The binder covers a patch of the Meiothermus SnoaL-like domain protein where a helix rich in charged side chains meets neighbouring loops and largely hydrophobic strands.

Target sequence: MPTHTELFQKYLHHYAQKDLEAIAAMLAEEVHLRDWNISVRGKAEALRETARNFAEADSLEIRVLELYESANAVAAEVHIIVNDTIELYGVDVVAFDAQGQITAIRSYKGRGD

Starting nanobody: QVQLVESGGGSVQAGGSLRLSCAASGNTSKIFAMGWFRQGPGKEREGVASITSRTGRTYYTDSVKGRFTISQDNAKNTIYLQMNSLKPEDTAMYFCAGMRNMFGDMLDPDDYDYWGRGTQVTVSS

The predicted pose of the binder on its target:
Amino acid sequence: MPTHTELFQKYLHHYAQKDLEAIAAMLAEEVHLRDWNISVRGKAEALRETARNFAEADSLEIRVLELYESANAVAAEVHIIVNDTIELYGVDVVAFDAQGQITAIRSYKGRGD
Amino acid sequence: QVQLVESGGGSVQAGGSLRLSCAASGNTSKIFAMGWFRQGPGKEREGVASITSRTGRTYYTDSVKGRFTISQDNAKNTIYLQMNSLKPEDTAMYFCAGMRNMFGDMLDPDDYDYWGRGTQVTVSS
């Protein structure tokens, strides 16, 4: 049985590869996806937003700086590089149900350090 | 080097309409999004509306939803702001801005890289 950390790292890998089908397989039907620009509920809406991000990026690299696991969530400090030149520092929090499906993805943007 | 030039500002009575335009020139290929920001007297610059260049996704601050519409003509590298049902509190200098970072906050001026000189909008009661 994969840990929440293993599932979290798998999610980030699929995101960096822009693998929408693999991400879809990880999402619960009532998933909540929020960041500083959007807050949407439901798997279909979450996938539409994810697909929009994939269409805007030529390349994505996501580095985990530190990772913290709780009983039903993982939080990670992340460093994201877009198109090899644009950098973002933030925190991603991913919550899981009892079946290991993602119920929430909450992203918070830092000041760039 | 990107240059942004706003036009269409002016004075109007409350309830009236104005349409702002912003033409971008120079190396515009790296612009992910463009937006309108405003600054009233003694206030901080705030986001009004923004639009992503490739997908046309729009974002609005709450106080303008239903009254303002952002749009674009990518062939002309131009965005527009249709402002309807104007109120005295909409009085401000309006700035066009461009953002390179697709993960930027669409309404946060600190995430925008390129700025126009601004155009004044004055709404009298």

Numbering is sequential along each chain rather than by an antibody scheme. All structures are modelled, and each verdict on binding is a prediction drawn from them, not a measurement. Each mutant is made from and compared with the reference, the best design so far.

The first mutant is R57L, in CDR2. The binder's arginine forms a salt bridge with target E49 and lies against target R52, a like charge. The mutant is a poorer predicted binder. Leucine keeps the R52 contact but loses the bridge.

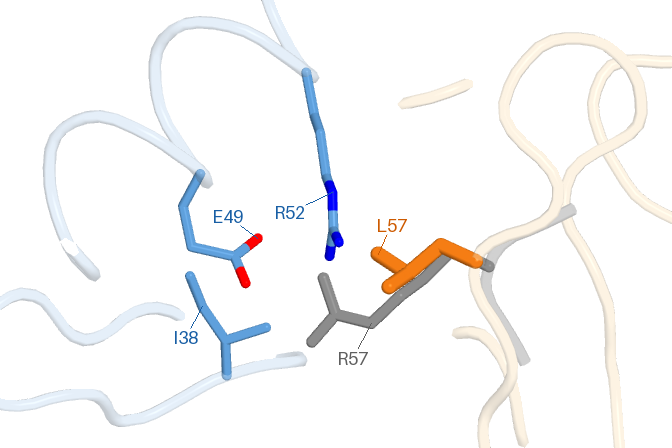
R57L with target I38, E49 and R52; in close-ups the old side chain is gray, the new one orange and target residues blue. These views use one predicted model apiece and draw its polar contacts as dashes; the description keeps to bonds found in a majority of the models.

R57V replaces the same arginine, the partner of target E49 and R52, with valine. As a predicted binder it is about level with the reference, which stays. Valine also touches only R52, so the lost bridge cannot alone explain leucine's result.

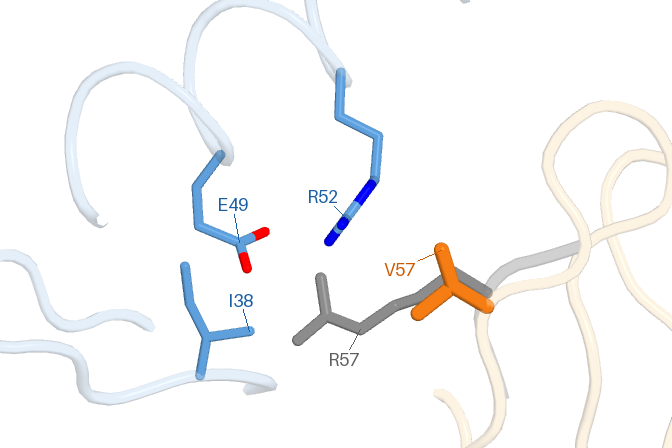
R57V with target I38, E49 and R52.

D105N neutralizes a CDR3 aspartate resting on target W36. This gives a better predicted binder and a new reference. Asparagine hydrogen bonds to the W36 backbone, while binder T55 gains contact with target A55, and binder M102 with target I86. The amide may help because, unlike a carboxylate, it can donate a hydrogen bond.

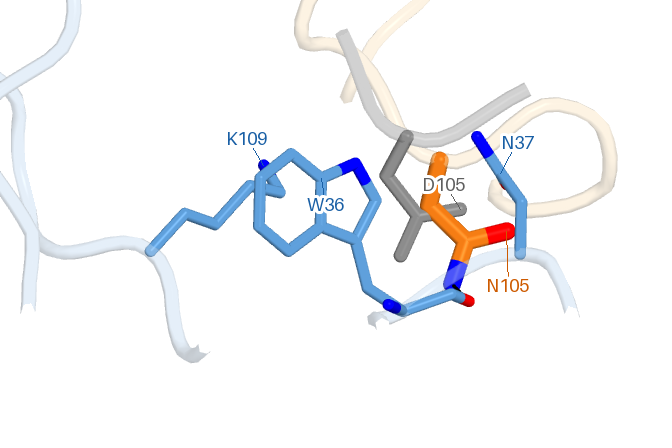
D105N with target W36, N37 and K109.

T55V alters a CDR2 threonine that touches target A55 and E56 and hydrogen bonds to the latter. The mutant is a better predicted binder and is carried forward. Valine keeps both contacts without the bond, suggesting that compact nonpolar packing serves this spot better than a hydroxyl.

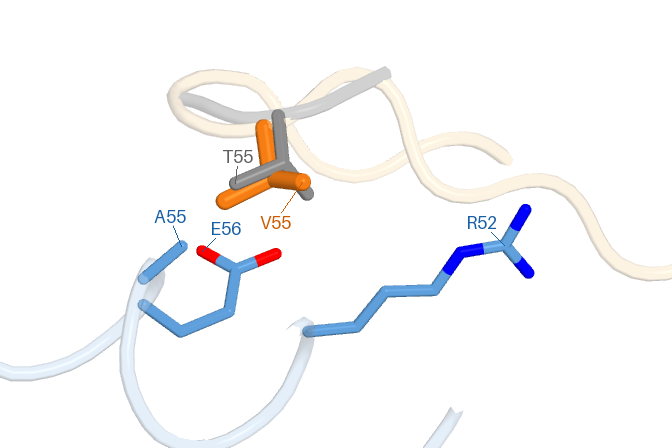
T55V with target R52, A55 and E56.

In T52Q+R54V+Y59N, all three mutations fall in CDR2. Binder T52 and R54 both lie against target E56, with T52 hydrogen bonding to it and R54 forming a salt bridge to target D58. Binder Y59 rests on target N37. The result is a far poorer predicted binder. Q52 keeps the hydrogen bond, but V54 and N59 only graze their partners, and binder V55 trades its contacts for target R52. Lost packing and charge pairing probably contribute, though no one mutation can be blamed.

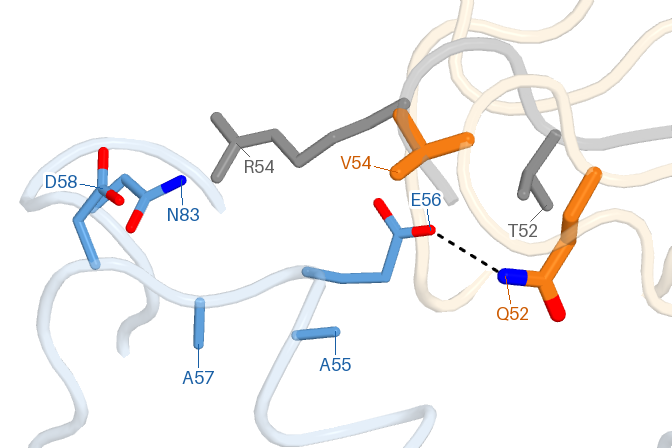
R54V and T52Q with target A55, E56, A57, D58 and N83.

F32K+T52S+D111E spans all three CDRs. Binder F32 touches target E56, T52 touches and hydrogen bonds to it, and D111 forms a salt bridge with target K109. The combination is a better predicted binder and becomes the reference. S52 and E111 preserve the polar links, while K32 has no stable partner. Binder N101 now meets target I86, binder F103 exchanges packing on target W36 and I86 for N53 and E56, and binder M102 leaves target V82. This resettling of CDR3 may underlie the gain, but the credit cannot be divided.

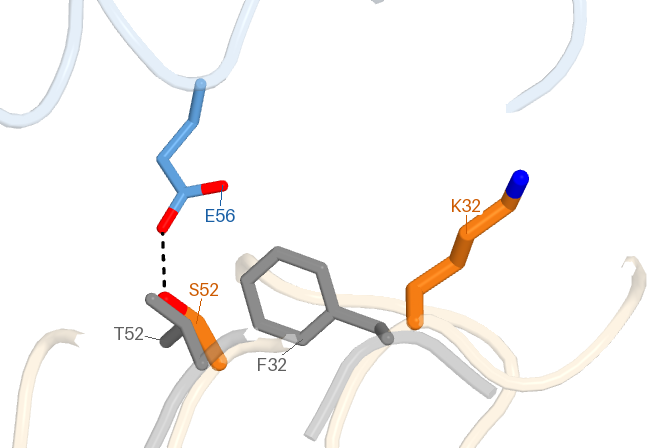
T52S and F32K with target E56.

Next is V55I+N105L+M106L. Binder V55 sits on target A55 and E56, and N105 by now only brushes target W36, N37 and K109. Binder M106 lies against target N37 and makes a backbone hydrogen bond to it. This mutant is a much poorer predicted binder. Yet I55 adds target R52, L105 settles against W36 and K109, and L106 keeps both N37 interactions. The contacts do not explain the drop.

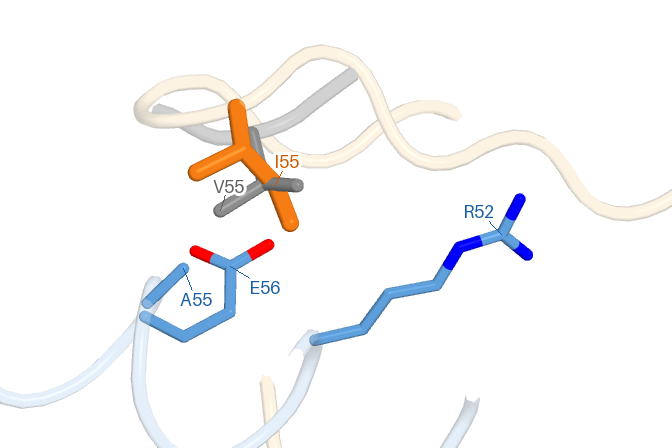
V55I with target R52, A55 and E56.

R57F+N101Q+N105W replaces the arginine that pairs with target E49, touches R52 and now hydrogen bonds to N53. It also changes binder N101, on target I86, and the lightly engaged N105. A far poorer predicted binder results, with no reliable placement on the target. Lost polar links or added aromatic bulk could be responsible.

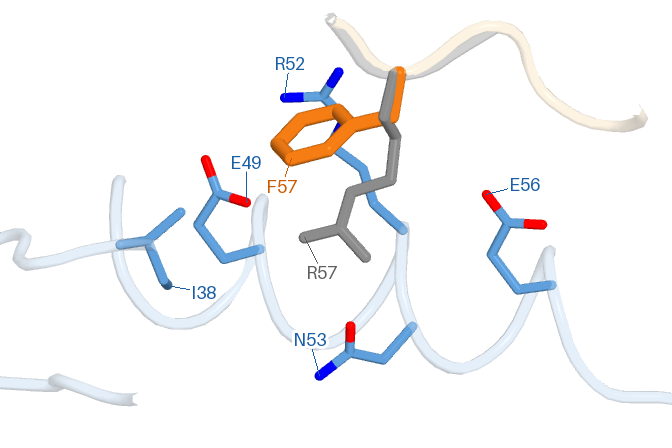
R57F laid onto the earlier design's pose, with target I38, E49, R52, N53 and E56.

F103K changes a CDR3 residue that nestles among target N53, E56, V82 and L88 and makes a backbone hydrogen bond to W36. The lysine version is a far poorer predicted binder, and its position on the target is uncertain. A charged, flexible chain probably cannot replace a ring against the hydrophobic V82 and L88.

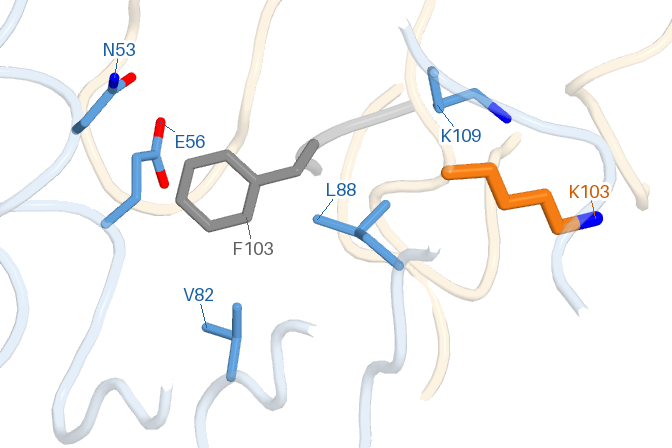
F103K laid onto the earlier design's pose, with target N53, E56, V82, L88 and K109.

M106L, now alone, swaps the methionine that touches and hydrogen bonds to target N37. It makes a much poorer predicted binder. Both interactions persist, so the cause is unclear, although branched leucine may fit less well than flexible methionine. This mutation could account for the decline of the earlier triple that contains it.

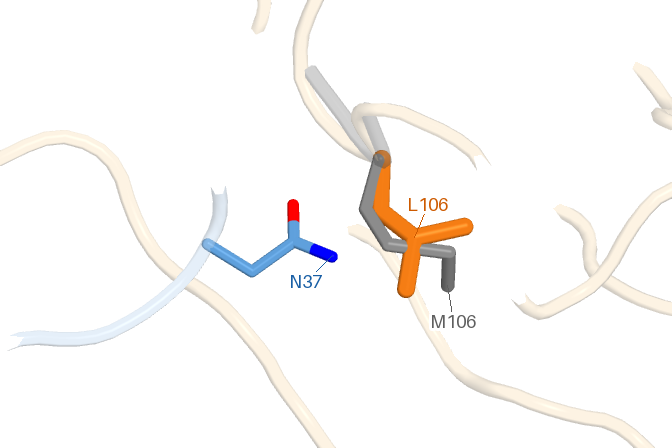
M106L with target N37.

V55R puts a long, charged side chain where valine meets target A55 and E56. As a predicted binder, it is far poorer than the reference. Arginine hydrogen bonds to the A55 backbone and still touches E56, but binder R54 loses its E56 contact and CDR3 packing rearranges. The larger residue seems to disturb its neighbours more than the new bond repays.

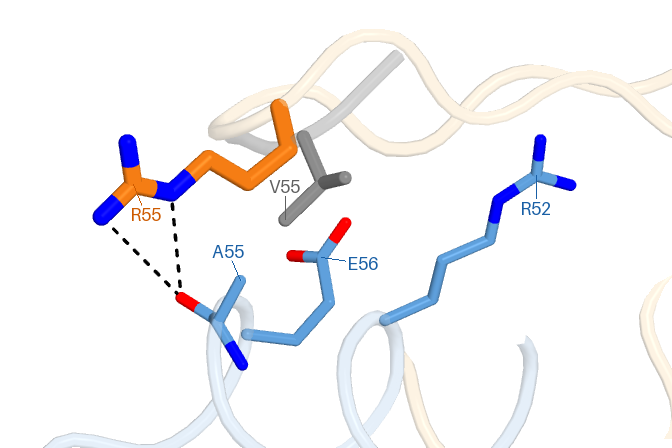
V55R with target R52, A55 and E56.

G104S adds a side chain to the CDR3 glycine that makes backbone hydrogen bonds to target W36 and N37. The mutant is a far poorer predicted binder. Only the N37 bond survives, and binder F103 leaves target N53 and takes over target I86 from binder M102. Glycine probably allows a close approach or backbone shape that serine hinders.

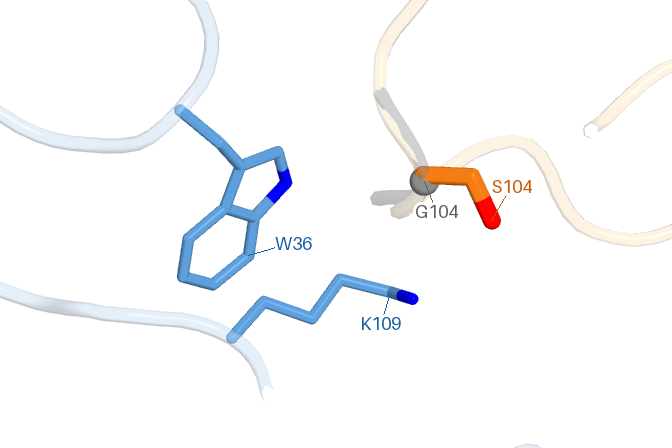
G104S with target W36 and K109.

M102L+F103A+N105T reworks CDR3, where M102 touches target E56 and I86, F103 spans the target's helix and strands, and N105 makes only glancing contact. Together they yield a much poorer predicted binder. The nanobody shifts, L102 merely skims the surface, and A103 retains just target L88 and the backbone bond to W36. T105 hydrogen bonds to target K109, apparently too little to offset the lost hydrophobic packing.

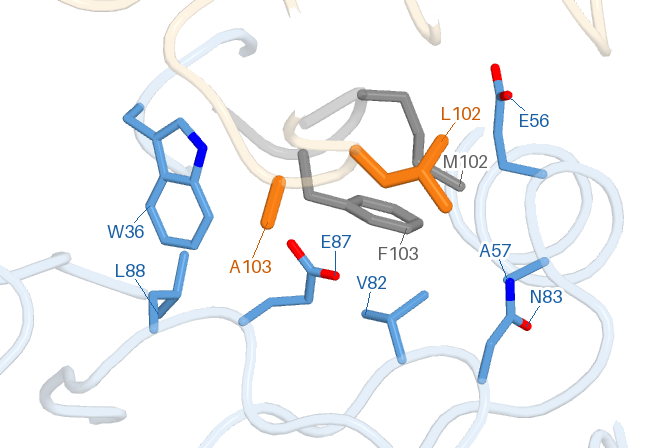
F103A and M102L with target W36, E56, A57, V82, N83, E87 and L88.

F103Y adds a hydroxyl to the ring lying against target N53, E56, V82 and L88. This is a far poorer predicted binder. Tyrosine keeps V82, L88 and the W36 bond but leaves the helix for target I86, which binder N101 and M102 no longer reach. The site appears to have little tolerance for the extra size or polarity.

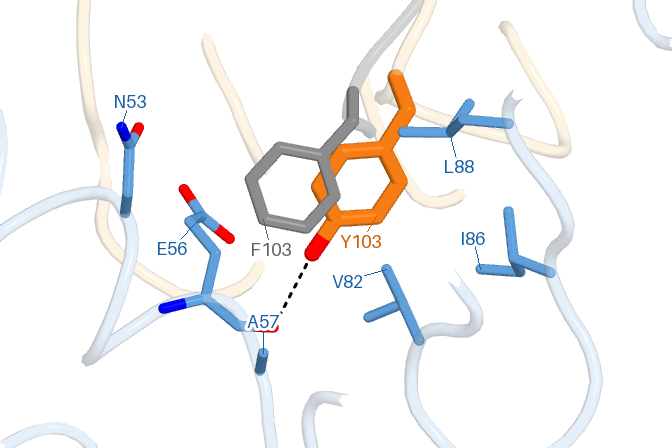
F103Y with target N53, E56, A57, V82, I86 and L88.

S52R+R57W+F103R replaces the serine bonded to target E56, the arginine paired with target E49, and the ring on target V82 and L88. The outcome is a much poorer predicted binder, for which no dependable pose emerges. Charge at binder position 103 is a plausible cause, given F103K, though the bulkier CDR2 residues may contribute.

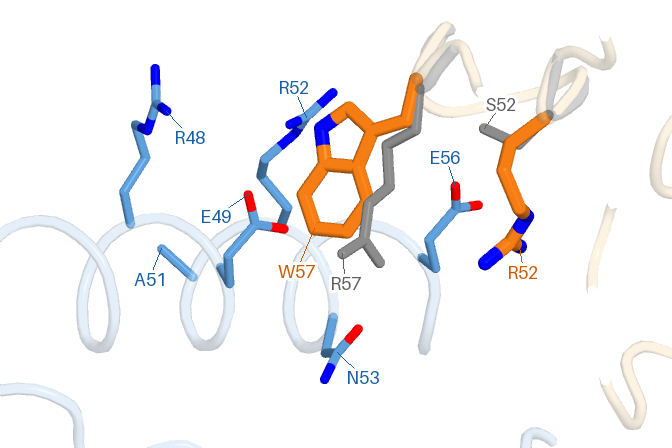
R57W and S52R laid onto the earlier design's pose, with target R48, E49, A51, R52, N53 and E56.

E111Q neutralizes the CDR3 glutamate that forms a salt bridge with target K109. The change produces a far poorer predicted binder. Glutamine hardly reaches the lysine, and the contacts of binder M102 and F103 shift. Since the two side chains are similar in size, the charge is probably what matters.

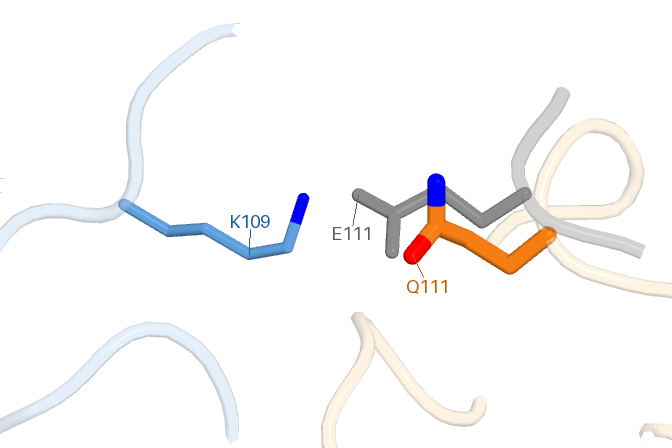
E111Q with target K109.

The best design overall carries F32K+T52S+T55V+D105N+D111E. It is a far better predicted binder than the starting nanobody, and its interface is modelled with confidence.

Final sequence: QVQLVESGGGSVQAGGSLRLSCAASGNTSKIKAMGWFRQGPGKEREGVASISSRVGRTYYTDSVKGRFTISQDNAKNTIYLQMNSLKPEDTAMYFCAGMRNMFGNMLDPDEYDYWGRGTQVTVSS

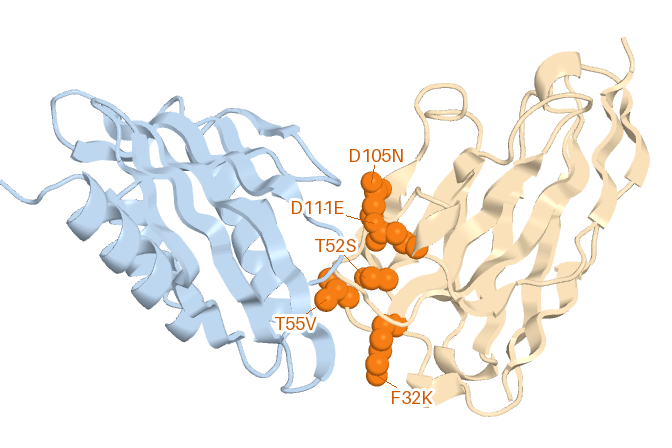
The final complex, with the target pale blue, the binder pale orange and side chains that differ from the start as orange spheres.

Against this target, the predictions favor an interface built around CDR3. They prefer phenylalanine at binder position 103, between the target's helix and its V82 and L88, with N101 and M102 alongside covering target I86. Glycine at 104 supports backbone bonds to target W36 and N37, and methionine is preferred to leucine at 106. Asparagine is favored over aspartate at 105, although its hydrogen bond does not persist in the final model. Position 111 calls for an acidic side chain facing target K109.

In CDR2, the favored arrangement has a small hydrogen-bonding residue at 52 for target E56 and a compact valine at 55. Binder R54 and R57 pair with target D58 and E49 respectively, though valine at 57 is tolerated in the starting design. The predictions argue against charge or a hydroxyl at 103, serine at 104, arginine at 55 and a neutral amide at 111. They also caution against judging a mutation by one new hydrogen bond, since several mutants gain one and are still poorer predicted binders.